# Nanobody variants against a Bacteroidota arabinanase C-terminal domain-containing protein

The target is an extracellular endo-alpha-(1->5)-L-arabinanase C-terminal domain-containing protein from Bacteroidota; the sequence used here may be a single domain of it.

Target sequence: MKLFITLLLCGFGLISNAQTSKELIGKWKLVKETKDGVVTTPTDVYQVFMEDGIFQGINGSNSRKGKWKLSDDNKELTIKISIISIKFSVDYFDAKKRTISSDKTGKLEYVKVE

The site is mostly beta strand, with some loop residues. The binder is a 121-residue nanobody (VHH), numbered sequentially rather than by an antibody scheme.

Starting nanobody: QWQLVESGGGLVQAGGSLRLSCTASGRSESINMMGWYRQTAGNEREWVAFISSGGSTAYADSVKGRFTISRDNAKNTVYLQMNSLKPEDTAVYYCARTEIGIKSWQDRTYWGQGTPVTVSS

A model of the two together, with the target as the first chain:
Amino acid sequence: MKLFITLLLCGFGLISNAQTSKELIGKWKLVKETKDGVVTTPTDVYQVFMEDGIFQGINGSNSRKGKWKLSDDNKELTIKISIISIKFSVDYFDAKKRTISSDKTGKLEYVKVE
Amino acid sequence: QWQLVESGGGLVQAGGSLRLSCTASGRSESINMMGWYRQTAGNEREWVAFISSGGSTAYADSVKGRFTISRDNAKNTVYLQMNSLKPEDTAVYYCARTEIGIKSWQDRTYWGQGTPVTVSS
Repeated sequence: MKLFITLLLCGFGLISNAQTSKELIGKWKLVKETKDGVVTTPTDVYQVFMEDGIFQGINGSNSRKGKWKLSDDNKELTIKISIISIKFSVDYFDAKKRTISSDKTGKLEYVKVE
Repeated sequence: QWQLVESGGGLVQAGGSLRLSCTASGRSESINMMGWYRQTAGNEREWVAFISSGGSTAYADSVKGRFTISRDNAKNTVYLQMNSLKPEDTAVYYCARTEIGIKSWQDRTYWGQGTPVTVSS
């Protein structure tokens, strides 16, 4: 009886936080950026999510270490770098593709590469 | 592109107080940290305190409880209130602004010219 309810609810917030956090672990390539109507296709830009909330941002030879946290409802991703917390809305997520957005960055689309 | 103007340095007796100011020219809603470093002759610059654009603060252990960093966003100004000053606090104090590259993961740091502080015993 409980198992059949899940077929009617295709919402992002119905996937457990633990399952989404597990699928987030890995390396994601930034493939499309949309800000103020302008689309760009960056190269060599990645986000890496590791166990225990460890984060690394990569752009070519540059990298920044930080922390990450996904909200309980999977709708908000926080990346903390030094004393700065950067919050994103999670607009789309599956095991291979994800989209996040913020007022500062616009829309960022990633594909999983590791 | 960013210019930082420091003021408020000078000579003070041990146990005294000074307030440093740093005004940034420019207008930005960027995610940034502003803060203070200090430097004595023959040494590298030492971090003192940071305040983020969102108001989060951090302090070096040597100044915790004595120094307070704050910012006035309307004036584009960051302050360092320095209390219970010691001769060891004698240095040239530099304001710094670091703009965080959220996508690029490249930061850009701008420096002031420095303001000398001397704490006499």

The target offers a hydrophobic stretch at I81, I83, I84 and I86, a mixed surface formed by F55, G57, I58, N59, N62 and R64, and further charges at E33 and K104. All structures and binding outcomes below are computed predictions, not measurements. Each round edits the baseline, meaning the best design so far.

## Round 1: S104K and W105L

In the nanobody's CDR3 loop, S104 makes a backbone hydrogen bond to target N59, while W105 lies against target F55, G57, I58, N59, R64 and I81. Substituting lysine and leucine is computed to be strongly unfavorable, and the baseline stands. No reliable pose emerges. Leucine may be too small to cover tryptophan's surface, but the two edits cannot be separated.

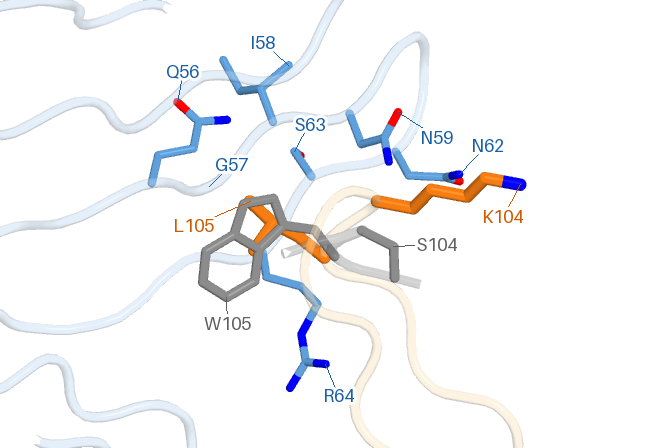
W105L and S104K laid onto the earlier design's pose near target G57, I58, N59 and R64, with old side chains gray, new ones orange and target residues blue. Dashes in these pictures mark polar contacts in a single prediction; the text follows the consensus of the predictions, so the two can differ.

## Round 2: D107Y

Binder D107, in CDR3, forms a salt bridge with target R64. Tyrosine is disfavored by the calculation and is not kept. The complex is too uncertain to read; in this sequence, the ring apparently fails to make up for the lost charge pair.

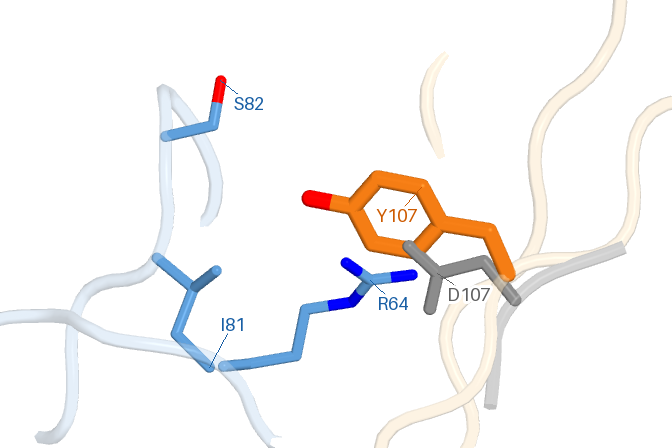
D107Y beside target R64, I81 and S82.

## Round 3: S52V, T57E and D107E

In CDR2, S52 rests against target I83 and T57 grazes it; in CDR3, D107 pairs with target R64. The calculation strongly disfavors the combination, which is dropped. Without a dependable pose, the cause is open: possibilities include crowding at 52, a new charge near a hydrophobic residue, and an overlong acid at 107.

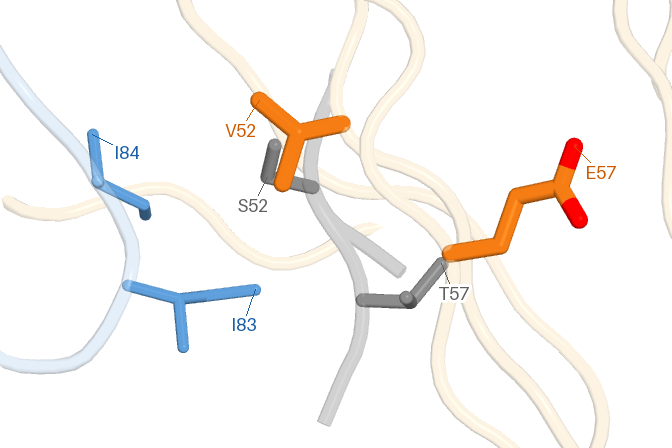
S52V and T57E near target I83 and I84.

## Round 4: S52L

Binder S52, against target I83, now changes alone. Leucine is computed to be unfavorable, so serine stays. The variant cannot be placed with confidence. Leucine suits isoleucine chemically, which suggests that the problem is space.

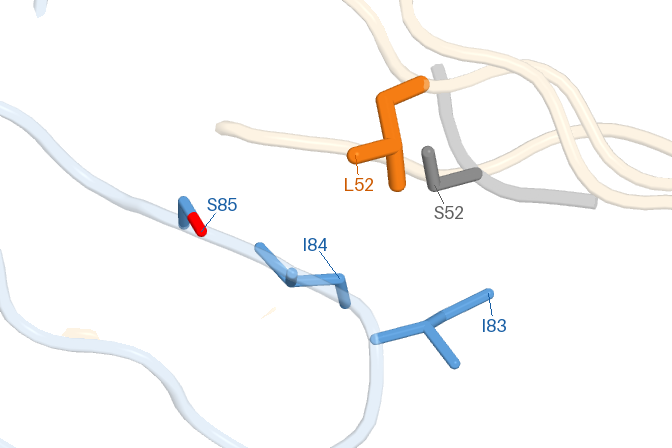
S52L near target I83, I84 and S85.

## Round 5: I31Y, F50M and Q106R

I31 in CDR1 contacts target I84, I86 and K104, F50 in CDR2 just reaches target I83, and Q106 in CDR3 leans on target N62. Together the edits are favored by the calculation, and all enter the baseline.

Y31 keeps the same partners, M50 sits more closely on I83, and R106 only brushes N62. Binder S56 loses contact with target I83, and W105 with target I81. Better packing at 31 or 50 could explain the gain, though neither edit is isolated.

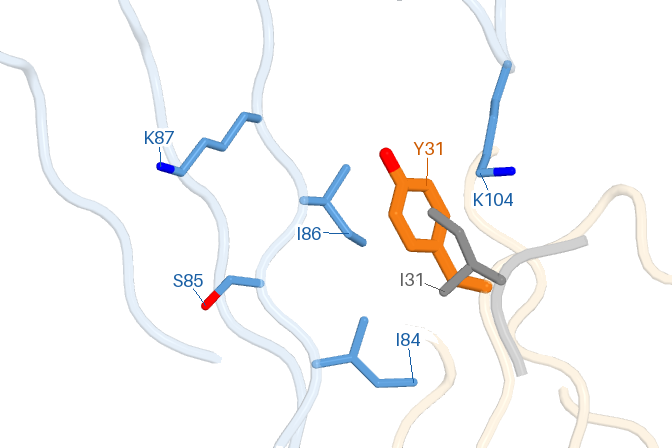
I31Y among target I84, I86 and K104.

## Round 6: I100L, S104D and W105R

Within CDR3, I100 touches target I81 and I84, S104 has a backbone hydrogen bond to target N59, and W105 covers target F55, G57, I58 and R64. This set is computed to be highly unfavorable and is discarded. No trustworthy pose results. Arginine at 105 would put positive charge beside target R64, one plausible cost among several.

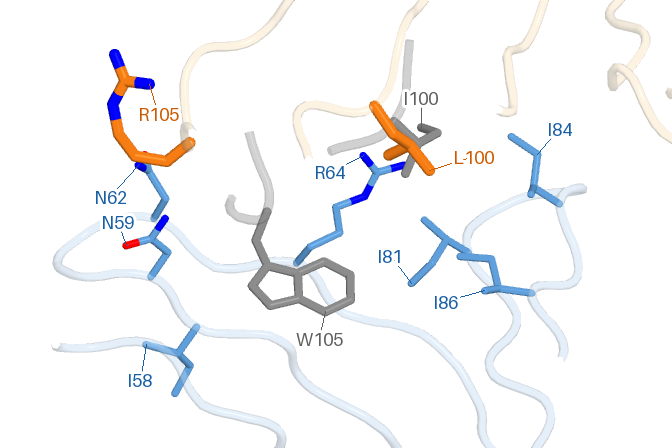
W105R and I100L laid onto the earlier design's pose near target I58, R64, I81 and I84.

## Round 7: Y31D and D107L

Binder Y31 lies on target I84, I86 and K104, and D107 holds its salt bridge to target R64. The pair is heavily disfavored by the calculation, leaving the baseline unchanged. The binding geometry is unresolved, but aspartate probably gives up packing at 31, and leucine cannot form a salt bridge.

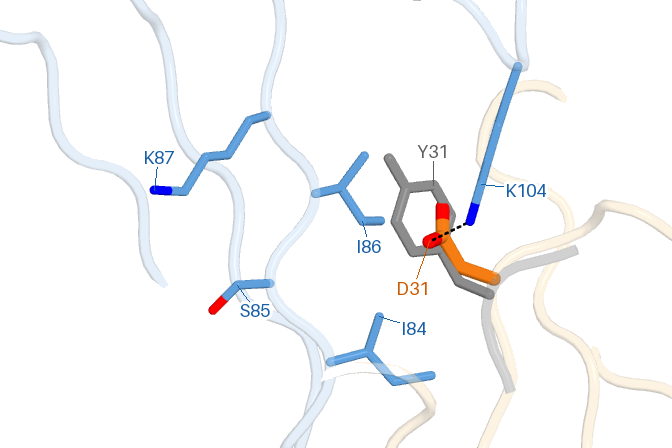
Y31D near target I84, I86 and K104.

## Round 8: R106Q

Binder R106, in light contact with target N62, returns to glutamine. The edit is computed to be about neutral, and arginine remains. Q106 fits more closely against N62 to no evident benefit, suggesting that round 5 owed its gain to the other edits.

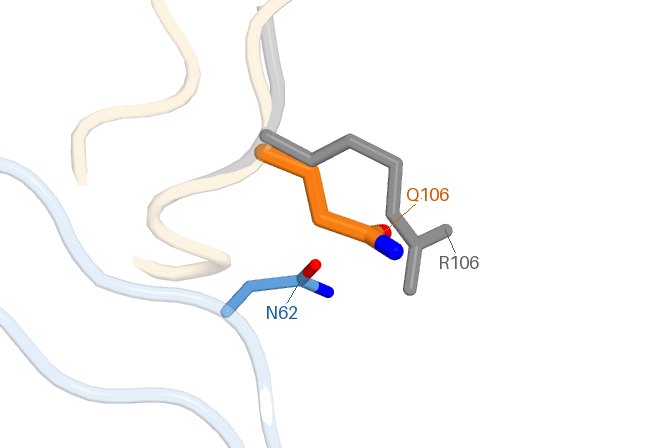
R106Q beside target N62.

## Round 9: D107Y

Binder D107 still pairs with target R64, now in a baseline carrying Y31, M50 and R106. Here tyrosine is computed to be favorable and is carried forward.

Y107 lies against target R64 and I81. Binder S104 and W105 gain backbone hydrogen bonds to target N62, while Y31 trades contact with target I84 for a hydrogen bond to target S102. An aromatic ring can pack against both arginine and isoleucine, which may help seat CDR3. The contrast with round 2 suggests that this benefit depends on one or more of the round 5 edits.

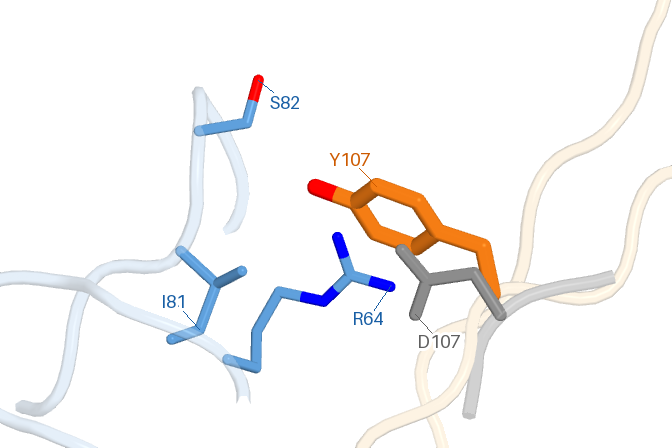
D107Y with target R64, I81 and S82.

## Round 10: R106Y

In this baseline, binder R106 rests on target N62. The calculation disfavors tyrosine, and it is set aside. Y106 still meets N62, but the hydrogen bonds from binder Y31 to target S102 and binder K103 to target N59 disappear as other contacts form. The rigid ring may shift the wider interface.

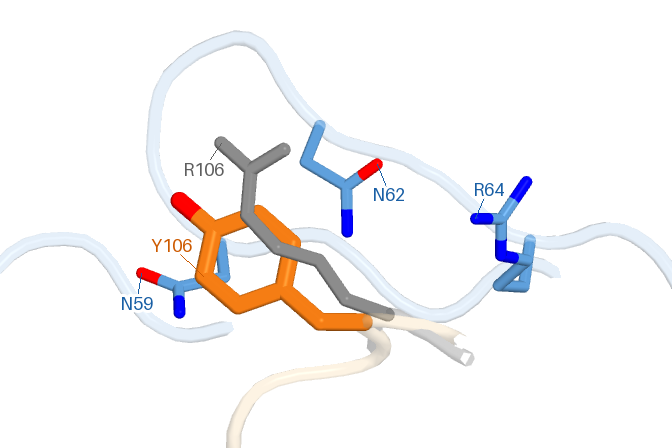
R106Y near target N59, N62 and R64.

## Round 11: W105Y and R106N

Binder W105 spans target F55, G57, I58, R64 and I81, with backbone hydrogen bonds to N62 and R64; binder R106 touches N62. The double edit is computed to be unfavorable and is not adopted.

Y105 retains tryptophan's partners and N106 hydrogen-bonds to N62, while binder Y31 loses its bond to target S102. The smaller ring may fill the surface less completely, although asparagine could share the blame.

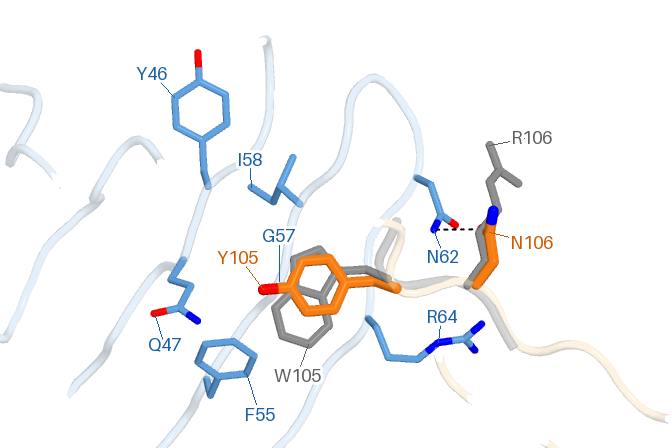
W105Y and R106N near target F55, G57, I58, N62 and R64.

## Round 12: T98I

T98, early in CDR3, has only marginal contact with target I84. Isoleucine is favored by the calculation and joins the baseline. Its contact is equally marginal, so the interface does not explain the gain; it may support the loop from within.

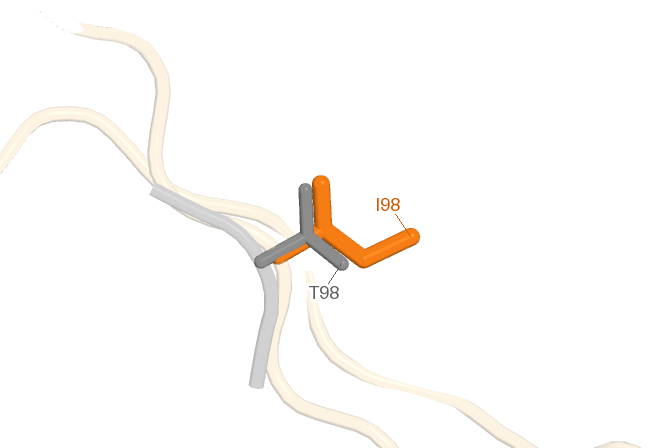
T98I, with no target residue close enough to be drawn.

## Round 13: R106Q

Glutamine again replaces binder R106, which lies against target N62. The calculation shows essentially no preference, and the baseline keeps arginine. Q106 preserves the contact and adds a hydrogen bond to N62, which may merely replace one to water.

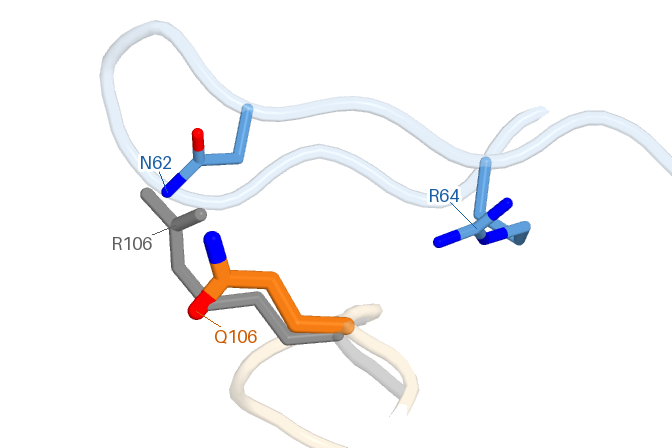
R106Q near target N62 and R64.

## Round 14: S30D and S52R

S30 in CDR1 skims target K104, while binder S52 contacts target I83 and hydrogen-bonds to its backbone. The edits are computed to be very unfavorable, so both serines stay. No convincing pose is found. Crowding by arginine would agree with the other edits at 52, but S30D may contribute.

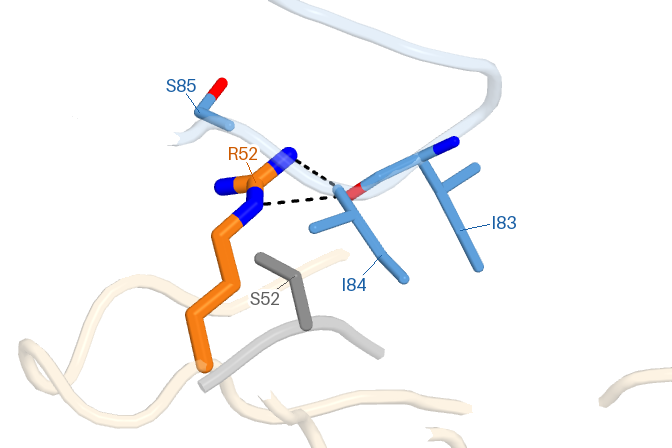
S52R near target I83, I84 and S85.

## Round 15: M50Y and I100V

Binder M50 now only grazes target I83, and I100 sits on target I84. The calculation favors this pair, and both pass into the baseline. Y50 packs against I83, V100 keeps I84, and binder Y31 gains target T105. The ring may cover I83 better, or the smaller valine may allow a closer approach.

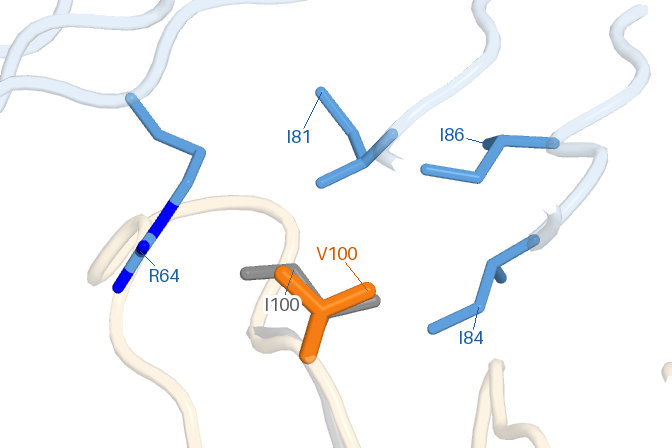
I100V near target I81, I84 and I86.

## Round 16: Y31E and M33A

In CDR1, Y31 contacts target I86, K104 and T105 and hydrogen-bonds to S102, while M33 lies across target S82, I83 and I84. Replacing both is strongly disfavored by the calculation, and neither edit is kept. The pose is uncertain; the loss of nonpolar surface facing the isoleucines is a likely cause.

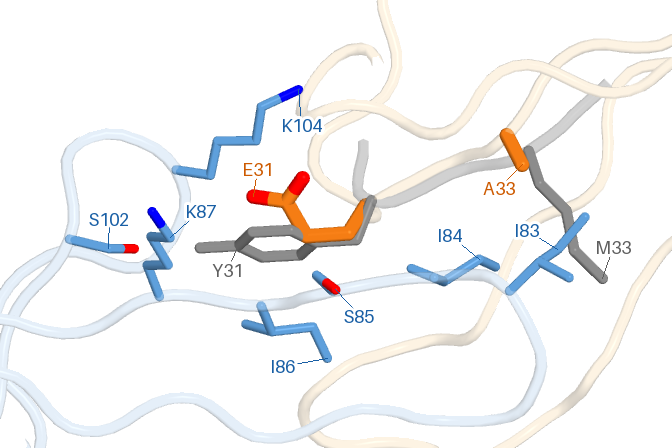
Y31E and M33A near target I83, I84, I86, S102 and K104.

## Round 17: S104L

Binder S104 makes a backbone hydrogen bond to target N62. Leucine is computed to be unfavorable by a wide margin, and serine is retained.

The backbone bond at 104 switches to target N59, binder W105 loses its backbone bonds to target N62 and R64, and binder K103 leaves target L30. A bulky side chain probably pushes the loop out of alignment, which may also have contributed in round 1.

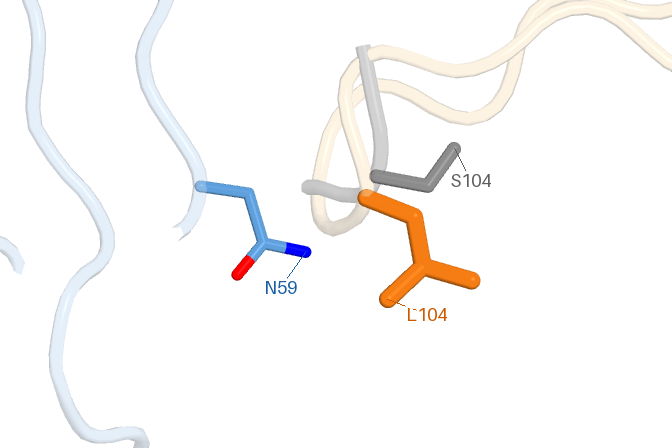
S104L beside target N59.

## The design with I31Y, F50Y, T98I, I100V, Q106R and D107Y

The best design is the baseline from round 15. The calculation strongly favors it over the start, and its interface is predicted with confidence.

Final nanobody: QWQLVESGGGLVQAGGSLRLSCTASGRSESYNMMGWYRQTAGNEREWVAYISSGGSTAYADSVKGRFTISRDNAKNTVYLQMNSLKPEDTAVYYCARIEVGIKSWRYRTYWGQGTPVTVSS

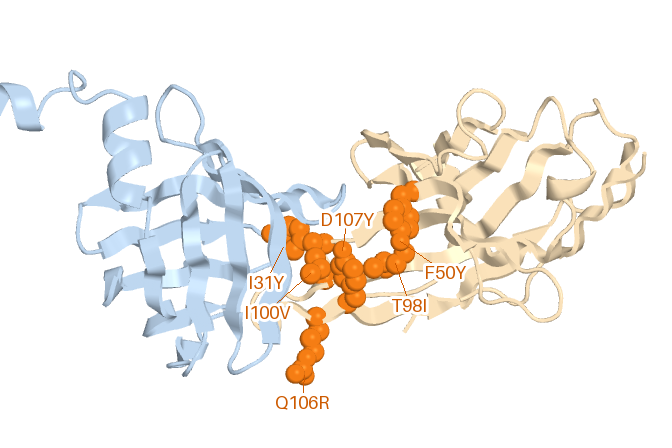
The whole final complex, with the target pale blue, the binder pale orange and side chains that differ from the start as orange spheres.

## What this target wants from a binder

The predictions favor a CDR3 that combines aromatic packing with backbone hydrogen bonds to target N59, N62 and R64. Tryptophan at 105 covers the surface around target G57, serine at 104 appears to keep the loop aligned, and lysine at 103, never varied, pairs with target E33. Tyrosine at 107 suits target R64 and I81, though not in the starting sequence. Position 106 accepts arginine or glutamine, and isoleucine is preferred to threonine at 98.

Around target I83, I84 and I86, the favored design presents aromatic or aliphatic side chains at binder positions 31, 33, 50, 100 and 102, with a small serine at 52.

The predictions argue against bulk at 52 or 104 and tyrosine at 106. Acids at 31, alanine at 33 and replacements for W105 also look best avoided, although that evidence comes only from combined edits.